User: How can a nanobody grip a protein surface that mixes greasy side chains with charged ones, when covering the first is favorable but stripping water from the second has a cost? The target is an HTH luxR-type domain-containing protein from Pseudomonadota.

Target sequence: MTFVTHNILSAREQECLVWAAHGKTSWETGVILGISERTVNFHLQNACRKLRVNGRRAAILLAMHRRLIHPLPPWHGADMPASRHHSAMPA

Starting nanobody: EVQLVESGGGLVQPGGSLTLSCAASGSSISGYALAWYRQAPGKKRELVAGISAGGTKSYMDSVKGRFTISRDNAKNSVYLQMNSLRAEDTAVYYCAAADLTGSDYFLEYWGQGTLVTVSS

In silico complex, binder last:
């Protein structure tokens, strides 16, 4: 129990939602974070439960609106050293 | 900028083996999650195997026990050892990297692919 306002989402729940907001599957998110797909799904399910929504899309939208996650920071494309190169790769 | 170049693809008989290599240039891969994806004609691209920056390996169910992903940060390379190859493994294989280093930004890099054909 705390007497100050805190993000109701755990750090792992936030990370999983951020990658989901970037279009990654739970399988891909697990590779990125070094945890299992099942563990990613567990965190996403808990996030949905805490936010009282069904489905990860609703959880992402509500978490962004409530500023519980920051998947899209201010765009600083000119400050990024990494290439925006996209290989010619069909979807 | 990170550039990824795959090699090691070719024609192989069912039951055979191949080693795919992915050489990175431009930056060190040590902070990246690395993955092999594949895409067969008429199918969606799918994640085959991945390795986190910390070395945790993951595989799709159909390749577990047959494929092994590894990384060599000193050689700036990632590998996919493919054993007991089957016709359904025929695809163009792509190396991919995702930047995980302490940022809210997501950067994704892809190679141009290497063709693996499993045929008698």
């Amino acid at each position: 129990m705390t007497f100050v306002t805190h993000n109701i989402l755990s750090a792992r729940e936030q990370e999983c939602l951020v990658w989901a907001a970037h279009g990654k599957t739970s399988w891909e998110t697990g590779v990125i974070l070094g945890i299992s797909e099942r563990t990613v799904n567990f965190h996403l399910q808990n996030a949905c439960r805490k936010l009282r929504v069904n489905g990860r899309r609703a959880a992402i939208l509500l978490a962004m609106h409530r500023r519980l996650i920051h998947p899209l920071p201010p765009w600083h494309g000119a400050d990024m050293p990494a290439s925006r190169h996209h290989s010619a790769m069909p979807a | 900028e990170v550039q990824l170049v795959e090699s090691g693809g070719g024609l192989v008989q069912p039951g055979g083996s191949l080693t795919l290599s992915c050489a990175a240039s431009g930056s060190s891969i040590s902070g990246y999650a690395l993955a092999w994806y594949r895409q067969a004609p008429g199918k969606k691209r799918e994640l085959v195997a991945g390795i986190s920056a910390g070395g945790t390996k993951s595989y799709m169910d159909s390749v577990k026990g047959r494929f092994t992903i590894s990384r060599d940060n000193a050689k700036n390379s990632v590998y996919l050892q493919m054993n007991s190859l089957r016709a359904e493994d025929t695809a163009v294989y792509y190396c991919a990297a995702a930047d995980l280093t302490g940022s809210d930004y997501f950067l994704e890099y892809w190679g141009q692919g290497t063709l693996v054909t499993v045929s008698s």

Reply: It has to match both shape and chemistry, which we can examine by comparing each variant with the incumbent, the best design so far. All structures and binding effects here are computed predictions, not experimental measurements. Numbering runs sequentially along each chain, without an antibody scheme.

User: What does A98→Y do in the binder's CDR3 loop?

Reply: A98 has no consistent contact with the target. With tyrosine, predicted affinity is much higher, and this variant becomes the incumbent. Y98 lies against target W19, K24 and I32, probably filling space that alanine leaves empty. The binder also shifts, bringing its L47, Y94 and Y105 against target V31, P90 and P74, respectively.

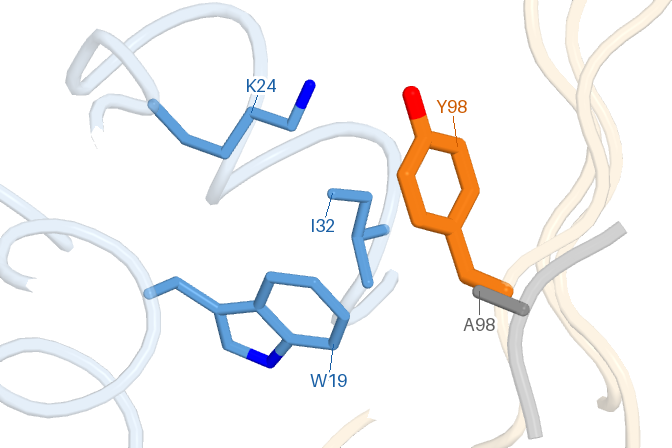
A98→Y is shown with the old side chain gray, the new one orange, and target W19, K24 and I32 blue. The close-ups each come from a single predicted structure, whose polar contacts are dashed; the description keeps to bonds found in a majority of the models.

User: What about L100→G, in the same loop?

Reply: L100 rests on target W19 and I32. Removing its side chain is predicted to be harmless, and the incumbent stays. Glycine keeps neither contact, which suggests that they add little here.

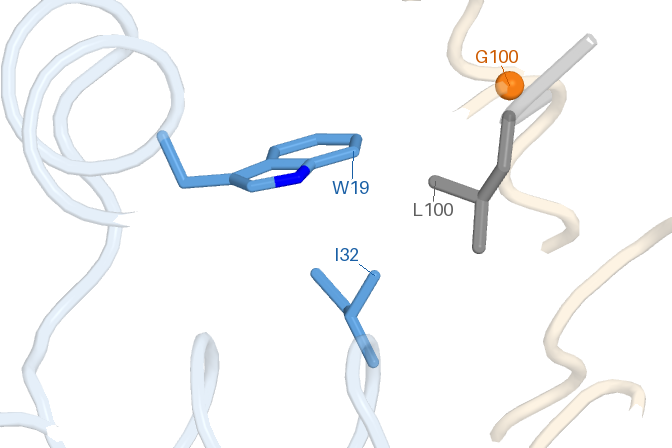
L100→G is shown with target W19 and I32.

User: And S52→N in CDR2?

Reply: S52 only grazes target V31, I32, L33 and G34. The variant underperforms in silico and is dropped. Asparagine settles against target G34, perhaps burying its polar amide without adequate compensation.

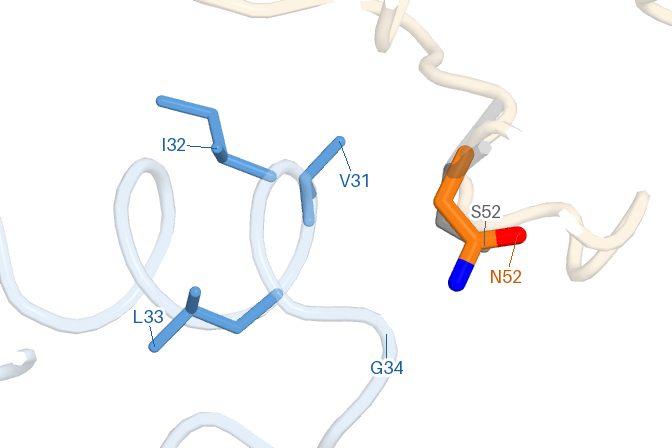
S52→N appears beside target V31, I32, L33 and G34.

User: How does E108→F in CDR3 fare?

Reply: E108 forms a salt bridge with target K24. Predicted affinity is lower with phenylalanine, so glutamate stays. The ring meets target W19, but the pose moves, and binder Y37, T56 and Y94 lose their packing against target E28, G34 and P90, respectively. The charge pair may help hold the binder in position.

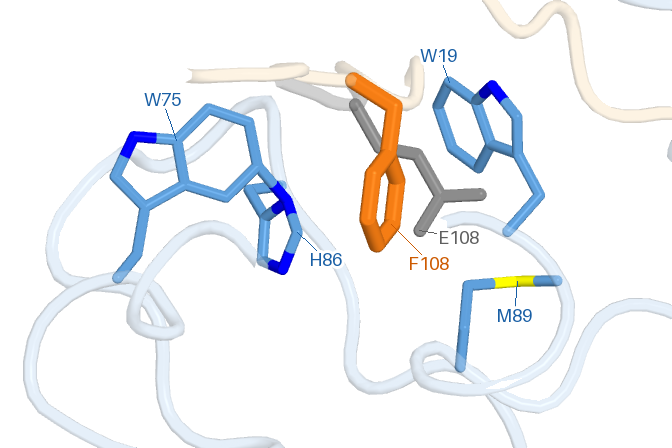
E108→F is shown near target W19, W75, H86 and M89, with the old binder superimposed on the new pose.

User: What happens with F106→P, also in CDR3?

Reply: F106 leans on target W19. The proline variant outperforms the incumbent in silico and replaces it, carrying Y98 along. P106 keeps that contact and adds target V18, H22 and P71. Its compact ring probably fits this surface more closely, and its restricted backbone may steady the loop.

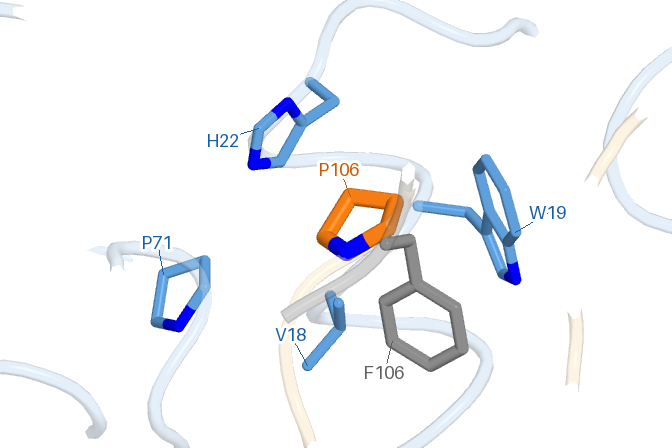
F106→P is drawn with target V18, W19, H22 and P71.

User: And next door, Y105→F?

Reply: Y105 lies along the target loop at P71, L72, P73 and P74. Predicted affinity is essentially unchanged, and tyrosine is retained. Phenylalanine covers the same residues, so the hydroxyl seems dispensable. Aromatic faces generally pair well with proline rings.

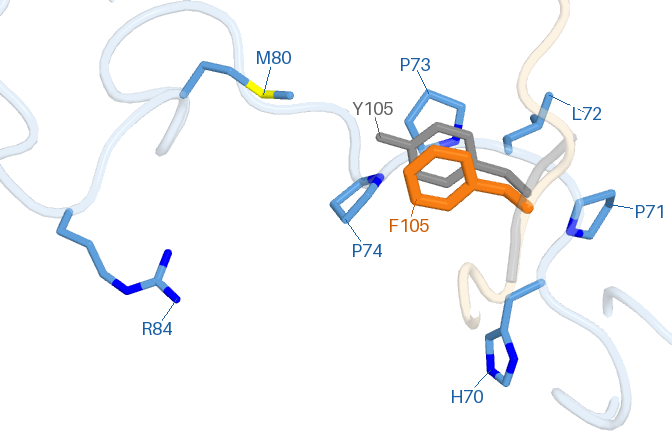
Y105→F appears with target residues including P71, L72, P73 and P74.

User: What does S58→A do in CDR2?

Reply: S58 sits against target W27. The mutation is predicted to be harmless but is not adopted. Alanine preserves the contact, suggesting that it needs no hydroxyl. Elsewhere, binder W110 picks up target P90.

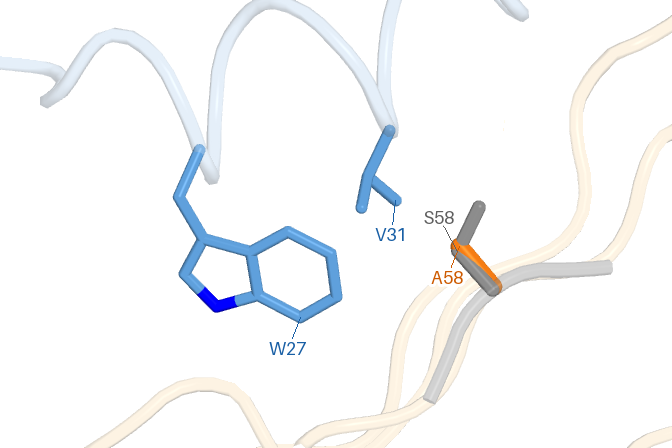
S58→A is shown with target W27 and V31.

User: How about D104→Y in CDR3?

Reply: D104 just brushes target H70. The variant runs level with the incumbent in silico and does not displace it. Tyrosine makes the same faint contact, so its ring apparently finds little to cover.

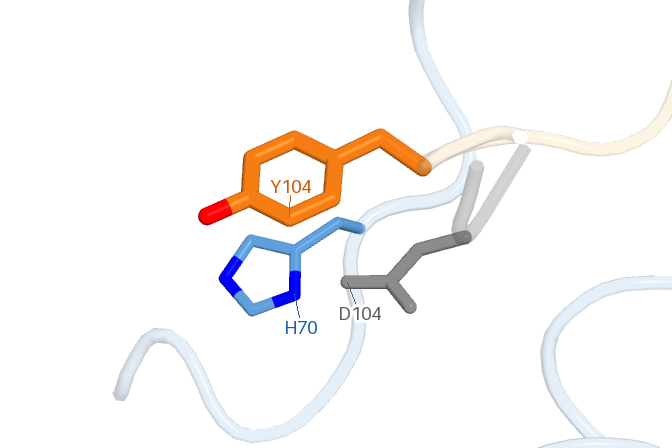
D104→Y is drawn beside target H70.

User: What if the binder takes Y98→L?

Reply: Y98 contacts target W19, K24 and I32. Predicted affinity holds steady, and the incumbent keeps tyrosine. Leucine still reaches target W19 and I32, so an aromatic ring seems unnecessary. Meanwhile, binder S58 gains target V31, and binder L100 trades target I32 for E15 and V18.

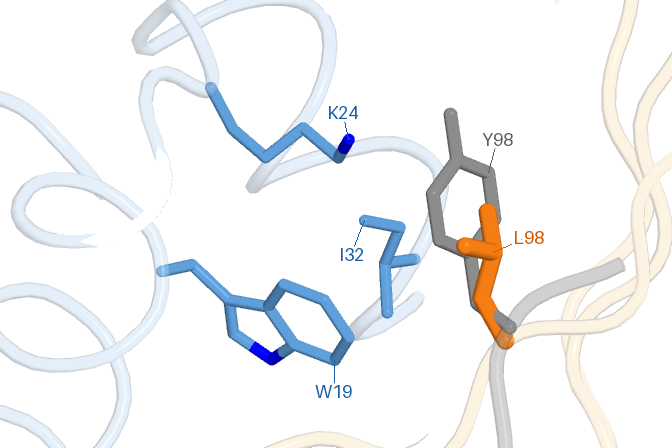
Y98→L appears with target W19, K24 and I32.

User: And D104→M?

Reply: The aspartate has only its marginal contact with target H70. Methionine is predicted to be harmless, with no gain to carry forward. It skims target Q14, V18 and H70, probably too lightly to bury much nonpolar surface.

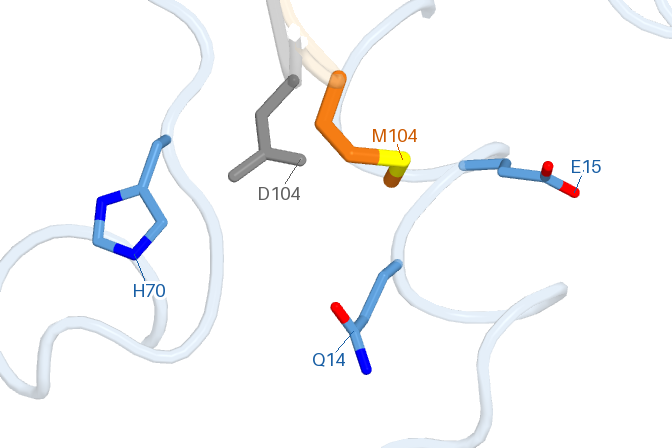
D104→M is shown near target Q14, E15 and H70.

User: What comes of Y109→W in CDR3?

Reply: Y109 scarcely reaches target R84. The variant performs about equally in silico, leaving the incumbent in place. Tryptophan grazes target S83 instead, apparently exchanging one peripheral contact for another.

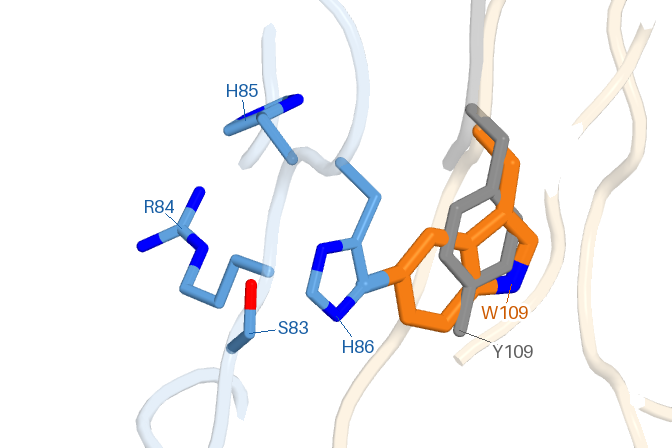
Y109→W is drawn with target S83, R84, H85 and H86.

User: How does E108→I compare with the incumbent?

Reply: E108 pairs with the positive charge of target K24. Predicted affinity is far lower with isoleucine, which is rejected. It touches target W19, while binder T56, S58 and Y105 lose target G34, W27 and P71, respectively. As with phenylalanine, a hydrophobic contact seems a poor substitute for the salt bridge.

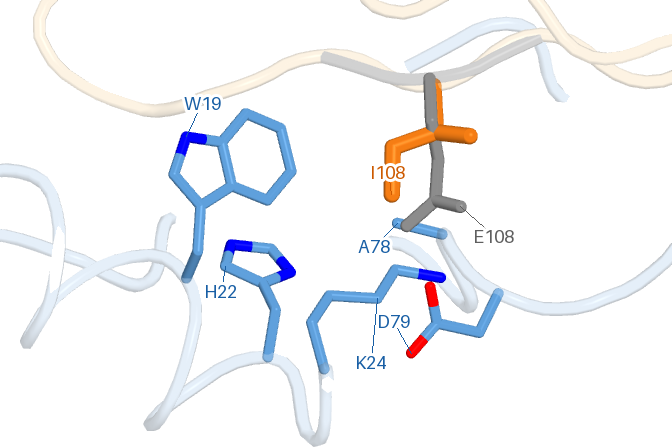
E108→I appears near target W19, H22, K24, A78 and D79, with the old binder overlaid on the new pose.

User: What about G50→S in CDR2?

Reply: G50 makes glancing contact with target V31. Serine is predicted to be very harmful, so glycine remains. No reliable bound arrangement emerges, leaving no contacts to explain the result. There may be no room for a side chain, but that is conjecture.

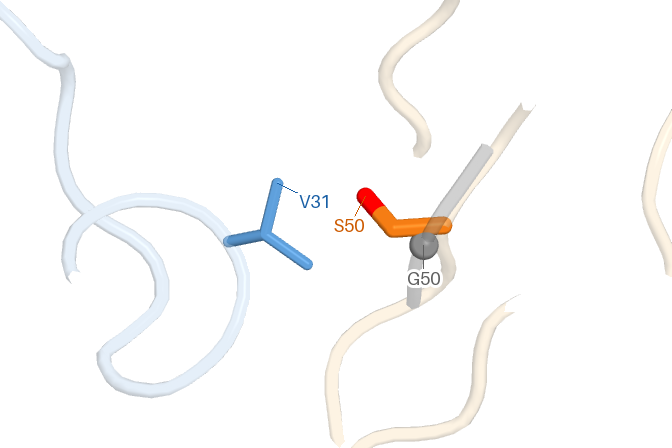
G50→S is shown with target V31.

User: And S58→W?

Reply: S58 rests against target W27. This variant underperforms badly in silico and is discarded. Tryptophan lies on target V31 and G34 instead, and binder T56 loses its own contact with that glycine. The bulky, rigid ring plausibly disturbs how CDR2 sits.

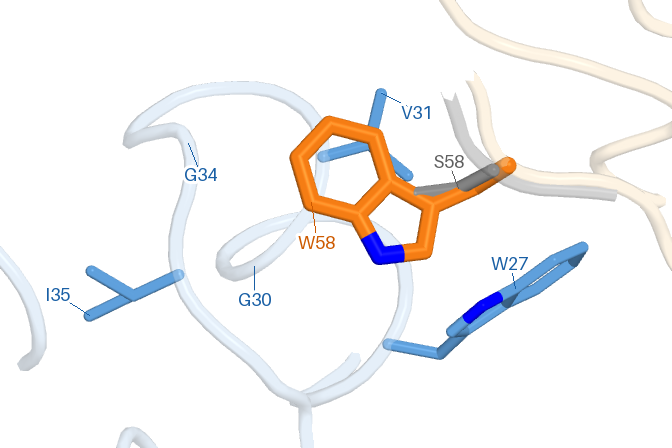
S58→W is drawn with target W27, G30, V31, G34 and I35.

User: What does S58→K do there?

Reply: The starting point is again serine against target W27. Predicted affinity hardly moves, and serine stays. Lysine keeps that contact and extends to target G30, V31 and I35. Its flexible chain can probably adapt where tryptophan cannot, though the added contacts bring no evident benefit.

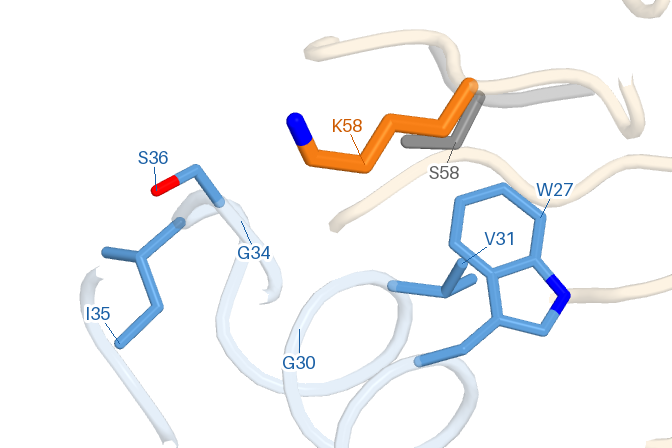
S58→K appears with target W27, G30, V31, G34, I35 and S36.

User: How does Y98→Q turn out?

Reply: Y98 spans target W19, K24 and I32. Glutamine is predicted to be harmless, and the incumbent stands. Q98 retains only target I32, while binder S58 gains target V31 and binder L100 swaps target I32 for E15. Tyrosine, leucine and glutamine all reach target I32, unlike alanine, so reach may matter more than exact chemistry.

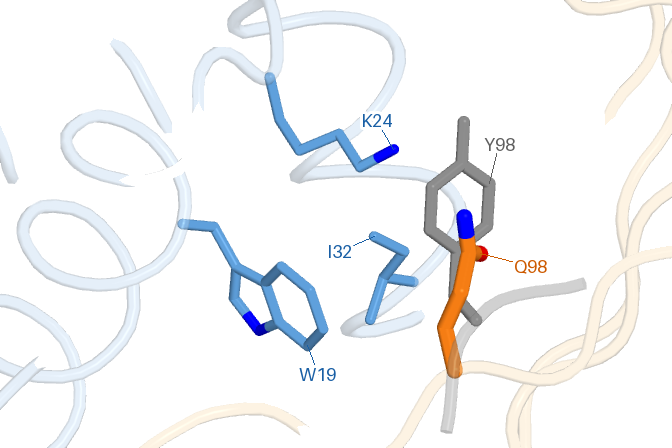
Y98→Q is shown beside target W19, K24 and I32.

User: And D104→G?

Reply: D104 lightly touches target H70. Glycine is predicted to be helpful, and this variant becomes the incumbent. Its own contact remains faint, but binder E108 gains a hydrogen bond to target H22, and binder W110 meets target P90. Tyrosine and methionine also remove the charge without a predicted gain, so the likelier explanation is that glycine's backbone freedom lets CDR3 settle differently.

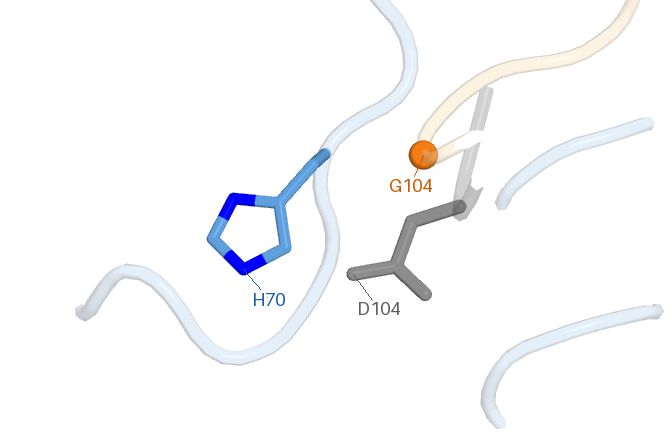
D104→G is drawn next to target H70.

User: Which design is best overall?

Reply: The one combining A98→Y, F106→P and D104→G. Its predicted affinity is far higher than that of the start, and its interface is modelled with confidence.

Its sequence: EVQLVESGGGLVQPGGSLTLSCAASGSSISGYALAWYRQAPGKKRELVAGISAGGTKSYMDSVKGRFTISRDNAKNSVYLQMNSLRAEDTAVYYCAAYDLTGSGYPLEYWGQGTLVTVSS

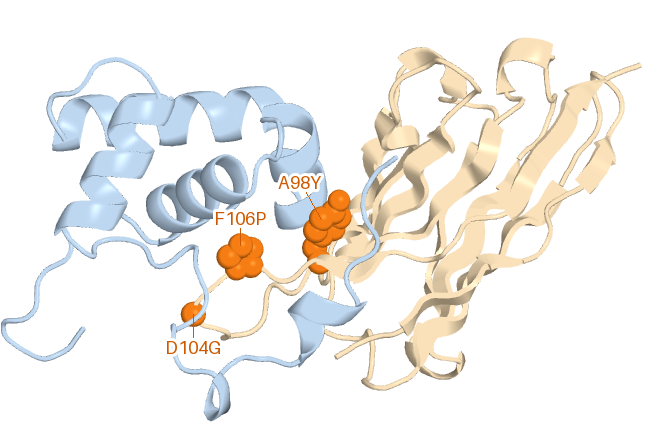
The whole complex shows the target in pale blue and the binder in pale orange, with side chains that differ from the start as orange spheres.

User: So what does this target want from a binder?

Reply: The predictions favor a CDR3 that covers the helical surface around target W19 and I32 while pairing with target K24. On the binder, that means a side chain at 98 with enough reach (tyrosine, leucine or glutamine), compact proline at 106, glutamate at 108 and flexible glycine at 104. Either tyrosine or phenylalanine at 105 suits the target's proline-rich loop. Binder positions 100 and 109 appear more forgiving, on the evidence of one mutation each.

The modelled interface also uses the framework: binder Y37 hydrogen-bonds to target E28, binder L47 covers target W27, E28 and V31, and binder R45 and W110 meet target P90. No variant tests their importance.

In CDR2, the predictions favor glycine at 50, serine over asparagine at 52, and a small or flexible side chain at 58. They argue against adding serine at 50, placing a bulky ring at 58, or trading the salt bridge at 108 for hydrophobic contact.